The target is a WGR domain-containing protein.

Target sequence: MRIISQDGMIDVPYEMIALHECDGKIRMNMAGDTGKGTVLAEYSTEAKARKAMEMLHEAYICFSAYKQMSKEQKKILVEVALENERKAIFGLFQFPADDEVEV

Starting minibinder sequence: SDKDREMLIEMLKEIAEALREKDPEVHEGLLELIEEIKELPEFSMKKVVELFVKVRKKYGEESSNWIFVFIAILPFFNWVKNQ

Modelled complex:
């Protein structure tokens, strides 16, 4: 699944990064990277950042289930999904803006 | 078949109970969905999908739990169709 940063400027494969949250910032590290990590998203509260991480995890579960579906099952799932859910199903998740996260 | 209808209803009841406290709005929507499925003159998964979309619009439309509900029952739907 591709993760797109909040500002749209960074695109990374979820399966190849370590994500961590601290002080409302969501950062990623690649294997062997010992630095602070690259900021993918920043939120006004830690509660919003944790909610955004939950949204990412839910998106990945939907994506993982979608990959195992038959062609017919995939067509039906797309029919019942909301617009934003379809992006995650097709392997794309962008971290939402701060004002798009409700806790 | 009526056996398939009853099996789907039982699955939805279990999911509805699991969501009772976690997502009360999706819980209520699942109860309405169950009643609508019971009253279908002809059971088909096309009709179930139509009812699912209708009920989602009335109850917690933005909840991702609706997608998890559909994913949970989708292998059953495909299995029934291929039997």

All structures and outcomes here are computed predictions, and none rests on a measurement of binding.

## Variant 1

Is the binder substitution pair Arg56Ala/Leu74Phe good or bad for binding?

Prediction: Bad, so the starting design remains the reference. The pair removes a positive charge from helix 3 and adds an aromatic ring to helix 4. Neither design can be placed reliably on the target, so contacts cannot explain the decline, and neither substitution can be blamed alone.

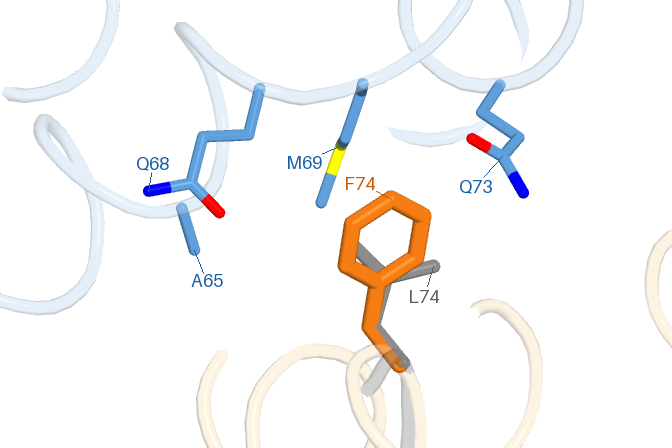
Leu74Phe near target Ala65, Gln68, Met69 and Gln73, with the old binder laid onto the new pose, the old side chain gray, the new one orange and target residues blue. Each close-up shows one of several predicted models, with close polar atoms joined by dashes; only those that persist from model to model count as bonds in the text.

## Variant 2

Does Arg56His hurt or help binding to the target?

Prediction: It hurts and is dropped. Histidine is shorter than arginine and mostly uncharged, so reach or charge may matter at this helix 3 position. With the binding mode uncertain before and after, that is only a guess.

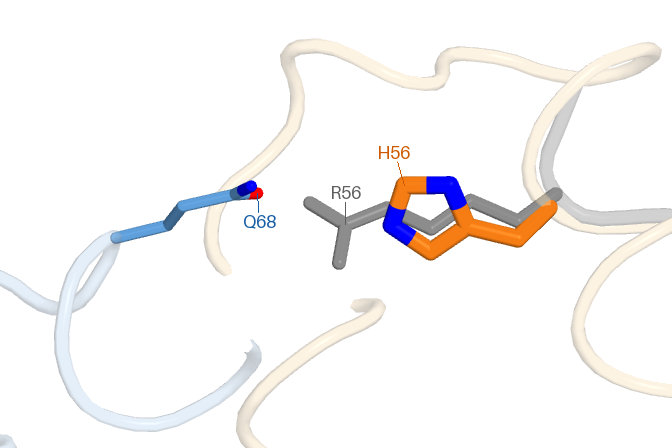
Arg56His near target Gln68, with the old binder laid onto the new pose.

## Variant 3

How does Leu74Met alter the way the binder recognises the target?

Prediction: Recognition improves greatly, and this variant becomes the reference. The binder now takes a well-defined position, with Met74 on helix 4 resting against target Met69 and Gln73. Methionine is longer and more flexible than branched leucine, which probably lets it fit along these side chains while remaining hydrophobic.

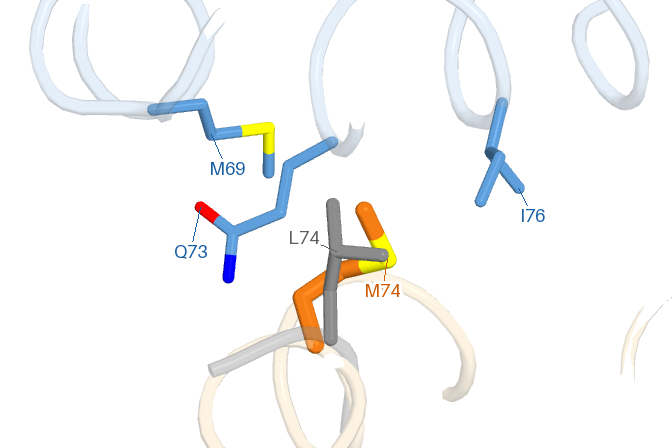
Leu74Met beside target Met69, Gln73 and Ile76.

## Variant 4

How does a binder carrying Ile67Phe compare with the reference?

Prediction: It probably underperforms by a wide margin and is set aside. Ile67 on helix 4 nestles among target Cys62, Leu77, Ala81 and Glu85. With phenylalanine there, the binder has no dependable placement, suggesting that this version of the interface does not readily accommodate the larger ring.

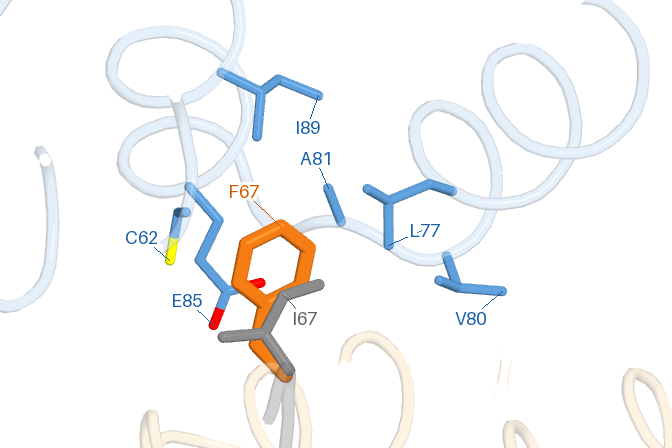
Ile67Phe among target Cys62, Leu77, Val80, Ala81, Glu85 and Ile89.

## Variant 5

Is Pro75Phe good or bad for binding?

Prediction: Bad, and the reference stands. Pro75 on helix 4 only grazes target Gln73, whereas phenylalanine reaches target Ala65 and Gln68. Elsewhere the binder gains contacts with target Gln73, Ile76 and Leu77, but its Phe52, Ser64 and Ile67 lose packing against target Val80, Glu58 and Ala81, respectively. The ring may shift the binder, trading useful contacts for poorer ones.

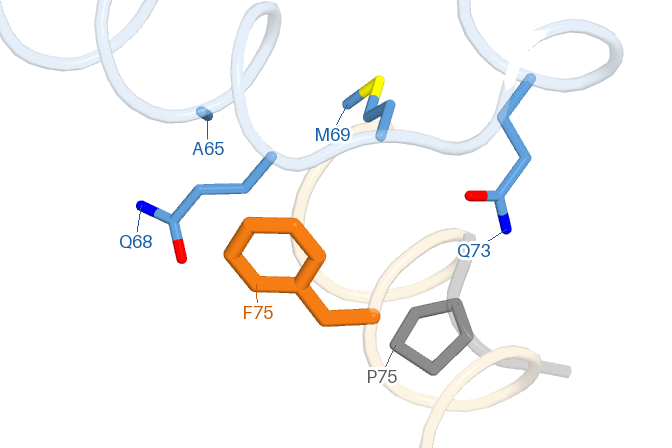
Pro75Phe beside target Ala65, Gln68, Met69 and Gln73.

## Variant 6

Does Met45Glu hurt or help binding?

Prediction: It hurts severely and is discarded. Met45 on helix 3 has no consistent contact with the target, yet glutamate leaves the binding mode unresolved. Direct contacts do not explain this, though replacing a hydrophobic side chain with a charge could disturb the binder's own packing.

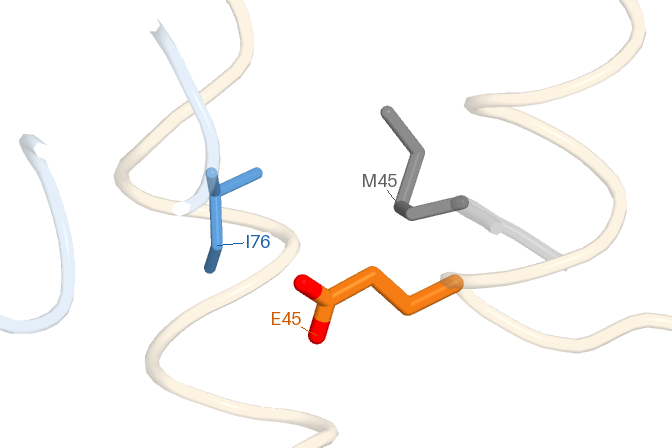
Met45Glu near target Ile76.

## Variant 7

How does Pro24Glu alter recognition of the target?

Prediction: Recognition worsens, so Pro24 stays. Neither residue engages the target steadily from this helix 2 position, so the effect appears indirect. Binder Phe68 moves from target Ile61 to Cys62 and binder Phe70 gains target Leu77, while binder Ser64 and Ile67 lose packing against target Glu58 and Cys62, respectively.

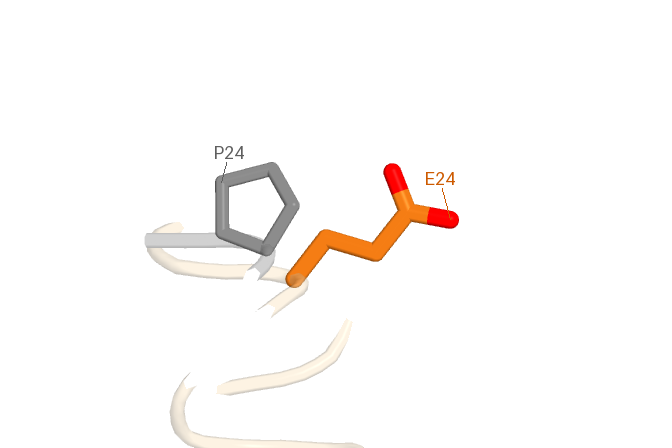
Pro24Glu, with no target residue close enough to be drawn.

## Variant 8

How does Ser64Thr fare against the reference?

Prediction: It probably falls far short and is not kept. Ser64 on helix 4 lies against target Glu58 and hydrogen-bonds to it. Threonine retains a hydroxyl, yet the complex loses its clear arrangement. The added methyl group may crowd the site or suit the helix less well.

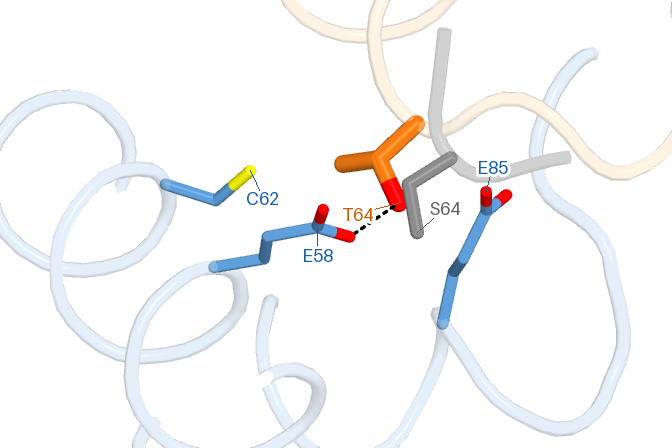
Ser64Thr near target Glu58, Cys62 and Glu85.

## Variant 9

Is Glu61Val/Phe77Val good or bad for binding?

Prediction: Very bad, and both substitutions are dropped. Both positions lie in binder loops, where Glu61 leans on target Leu82 and Phe77 has no regular target partner. With the valines, no convincing binding mode emerges. Losing the long glutamate or the aromatic bulk could be responsible, and this variant cannot separate them.

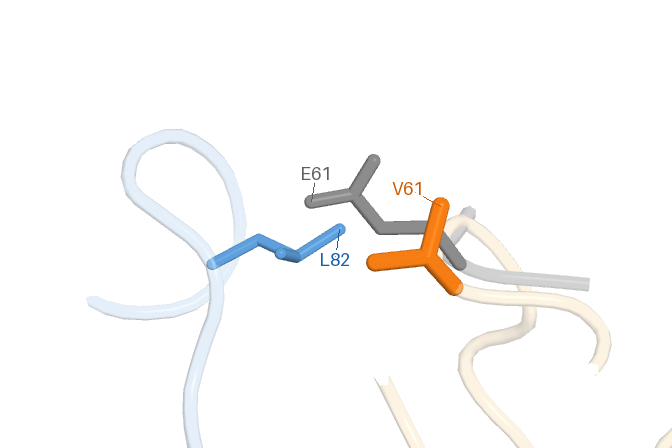
Glu61Val beside target Leu82.

## Variant 10

Does Asn78Leu hurt or help binding?

Prediction: It hurts greatly, leaving the reference unchanged. Asn78 sits in a binder loop without a persistent target contact, and with leucine the binder's placement becomes uncertain. The contacts offer no explanation, although a small polar residue may support this loop better than a hydrophobic one.

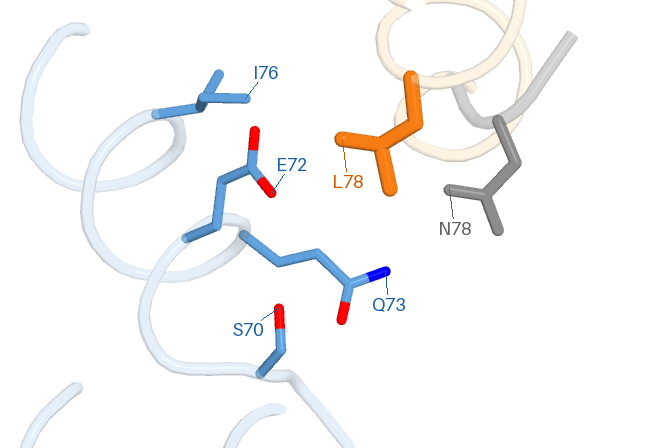
Asn78Leu near target Ser70, Glu72, Gln73 and Ile76.

## Variant 11

How does Phe68Leu alter recognition of the target?

Prediction: Recognition improves, and Phe68Leu joins Leu74Met in the reference. Both the old and the new side chain on helix 4 rest against target Glu58 and Ile61, so a change of partners does not account for the gain. Leucine may simply fit the same surface more comfortably than a broad, rigid ring.

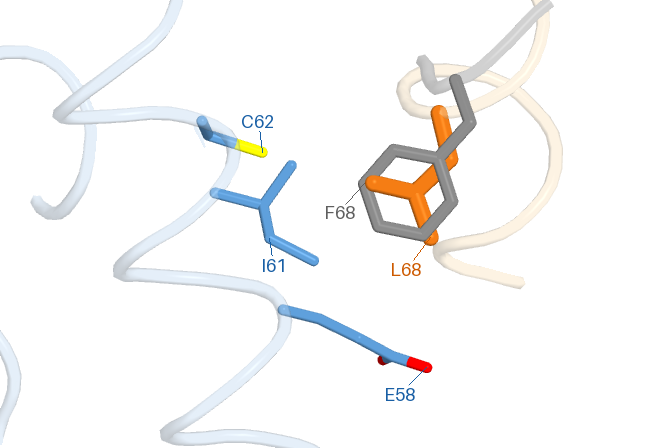
Phe68Leu beside target Glu58, Ile61 and Cys62.

## Variant 12

With binder Leu68 in place, how does Pro75Phe compare with the reference?

Prediction: It probably matches the reference and is not adopted. Proline's glancing contact with target Gln73 gives way to packing against target Ala65, Gln68 and Met69. Binder Met45 and Phe70 also gain contacts, and binder Asn78 hydrogen-bonds to target Gln73, but binder Met74 loses target Ile76. Gains and costs seem to cancel, and once again the added contacts bring no advantage.

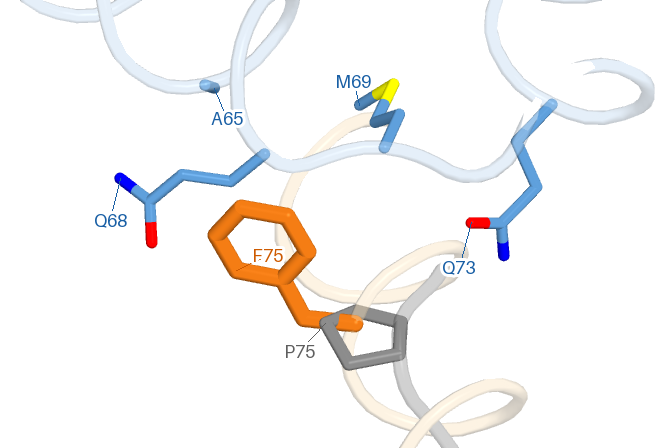
Pro75Phe beside target Ala65, Gln68, Met69 and Gln73.

## Variant 13

Is Ser64Thr good or bad for binding now that the binder carries Leu68?

Prediction: Very bad again, so Ser64 stays. This time threonine keeps the hydrogen bond to target Glu58 and adds packing against it, so the contacts do not reveal the problem. The repeated decline suggests that this position tolerates branching close to the backbone poorly, even when the hydroxyl finds its partner.

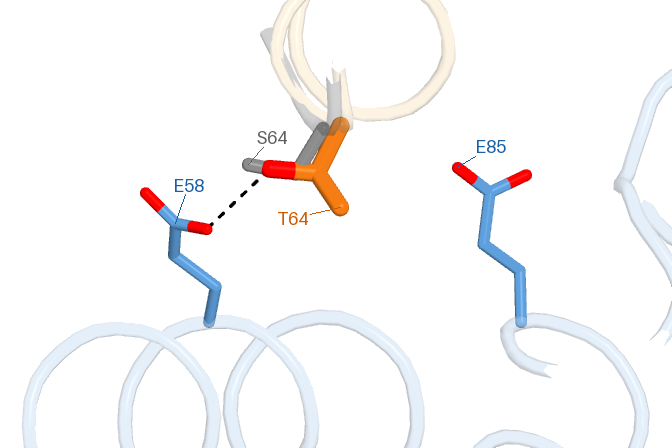
Ser64Thr near target Glu58 and Glu85.

## Variant 14

Does Glu62Lys/Ile67Phe hurt or help binding?

Prediction: It helps, and both substitutions enter the reference. Binder Phe67 keeps isoleucine's target partners, Cys62, Leu77, Ala81 and Glu85, and extends to Val80 and Ile89. Binder loop residue 62 only brushes target Leu82, whichever charge it carries. Nearby, binder Phe70 gains target Leu77, binder Ile71 moves from target Ala65 to Met69, and binder Leu68 loses target Ile61.

The ring plausibly fills this largely hydrophobic patch more completely. However, Ile67Phe alone fares very poorly in variant 4, so any benefit may depend on binder Lys62, on the smaller neighbour Leu68, or on both. The credit belongs to the pair.

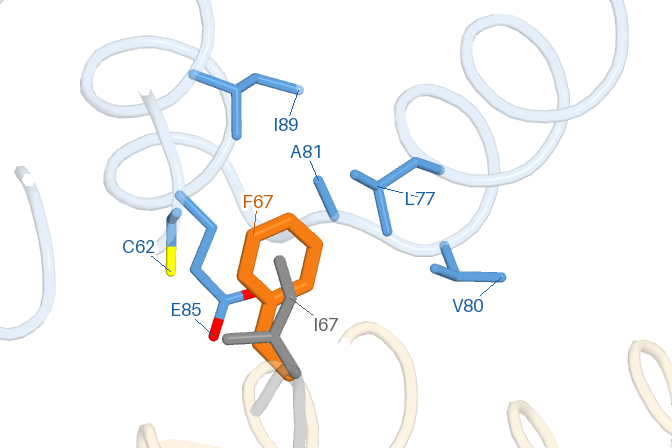
Ile67Phe among target Cys62, Leu77, Val80, Ala81, Glu85 and Ile89.

## Variant 15

How does Phe70Leu alter recognition of the target?

Prediction: Recognition improves, and the substitution is carried into the reference. Phe70 on helix 4 touches target Ile76, Leu77 and Val80, of which leucine retains only Leu77. In exchange, binder Val49 reaches target Ile76 and binder Ile71 regains target Ala65. Trimming the side chain may let helices 3 and 4 settle better against the target.

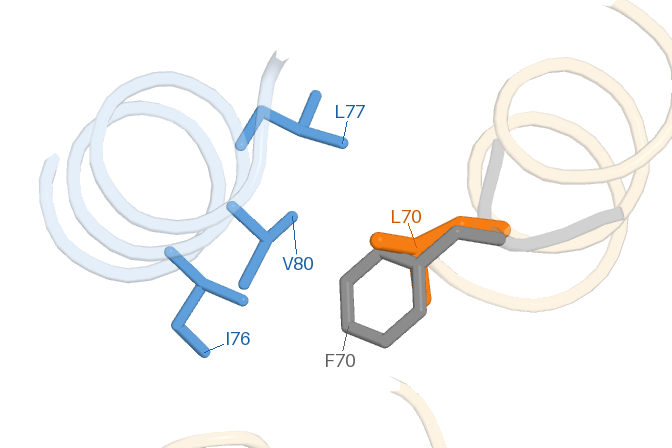
Phe70Leu beside target Ile76, Leu77 and Val80.

## Variant 16

How does Leu68Arg fare against the reference?

Prediction: It probably underperforms heavily and is rejected. Arginine replaces leucine's packing against target Glu58 with a salt bridge, but binder Ser64 loses its hydrogen bond to that same glutamate. Binder Phe67 and Ile71 also lose target Ala81 and Ala65, respectively, although binder Leu70 and Phe77 gain contacts. The long, charged side chain may compete with Ser64 and unseat helix 4, costing more than the salt bridge returns.

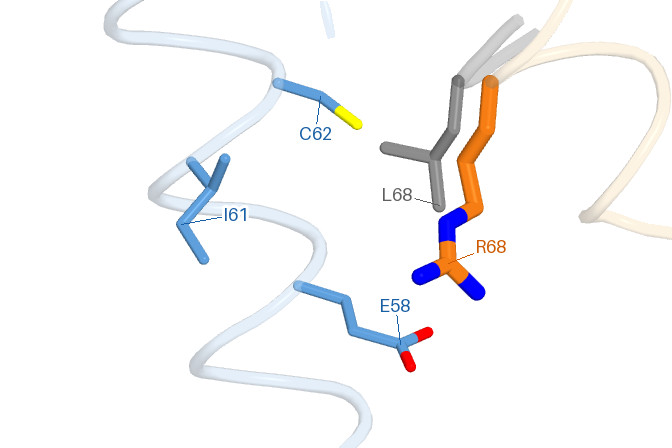
Leu68Arg beside target Glu58, Ile61 and Cys62.

## Variant 17

Is Phe67Trp good or bad for binding?

Prediction: Very bad, so Phe67 stays. Tryptophan retains target Leu77, Ala81, Glu85 and Ile89 and adds a hydrogen bond to target Tyr66, but gives up Cys62. Along helix 4, binder Leu68, Ile71 and Met74 lose target Glu58, Ala65 and Ile76, respectively. The indole is probably too large for the site and displaces the helix.

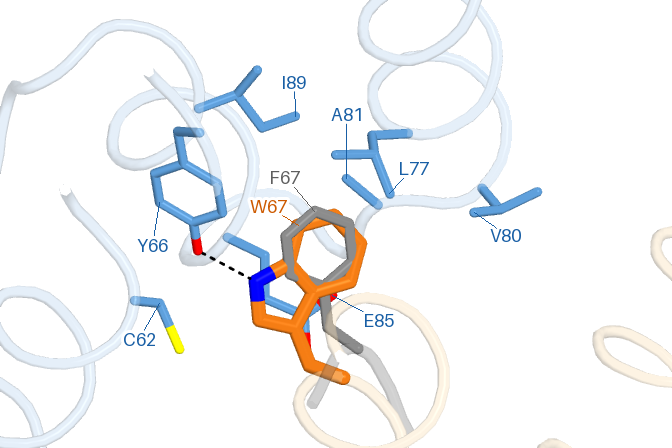
Phe67Trp among target Cys62, Tyr66, Leu77, Val80, Ala81, Glu85 and Ile89.

## The overall best design

The best design carries Glu62Lys/Ile67Phe/Phe68Leu/Phe70Leu/Leu74Met. It is predicted to far outperform the starting design, and its interface is modelled with confidence.

Final sequence: SDKDREMLIEMLKEIAEALREKDPEVHEGLLELIEEIKELPEFSMKKVVELFVKVRKKYGEKSSNWFLVLIAIMPFFNWVKNQ

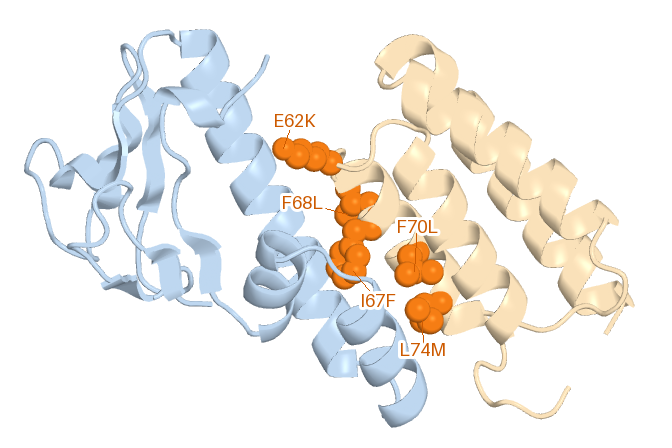
The whole final complex, with the target pale blue, the binder pale orange and side chains that differ from the start as orange spheres.

## What this target wants from a binder

The predictions favor a hydrophobic face on binder helix 4, laid against a mostly helical target surface. Binder Phe67 sits among target Cys62, Leu77, Ala81, Glu85 and Ile89, while binder Ile71 covers target Cys62, Ala65, Met69 and Leu77. Flexible binder Met74, the source of the largest predicted gain, lies across target Met69, Gln73, Ile76 and Leu77, with a backbone hydrogen bond to Gln73.

Around this core, the small binder Ser64 hydrogen-bonds to target Glu58, and binder Arg56 forms a salt bridge with target Glu85 while resting on Leu82. Binder Val49 and Val53 on helix 3 meet target Ile76 and Val80, respectively, and binder loop residue Trp79 covers target Gln73 and Ile76.

Fit appears to matter more than bulk. The predictions favor leucine over phenylalanine at binder positions 68 and 70, and support Phe67 only in the company of Lys62 and Leu68. They argue against threonine at 64, tryptophan at 67 and arginine at 68, and give no reason to put phenylalanine at 75. They also favor keeping binder Pro24, Met45 and Asn78, where the substitutions tried are costly even though these residues have no steady hold on the target.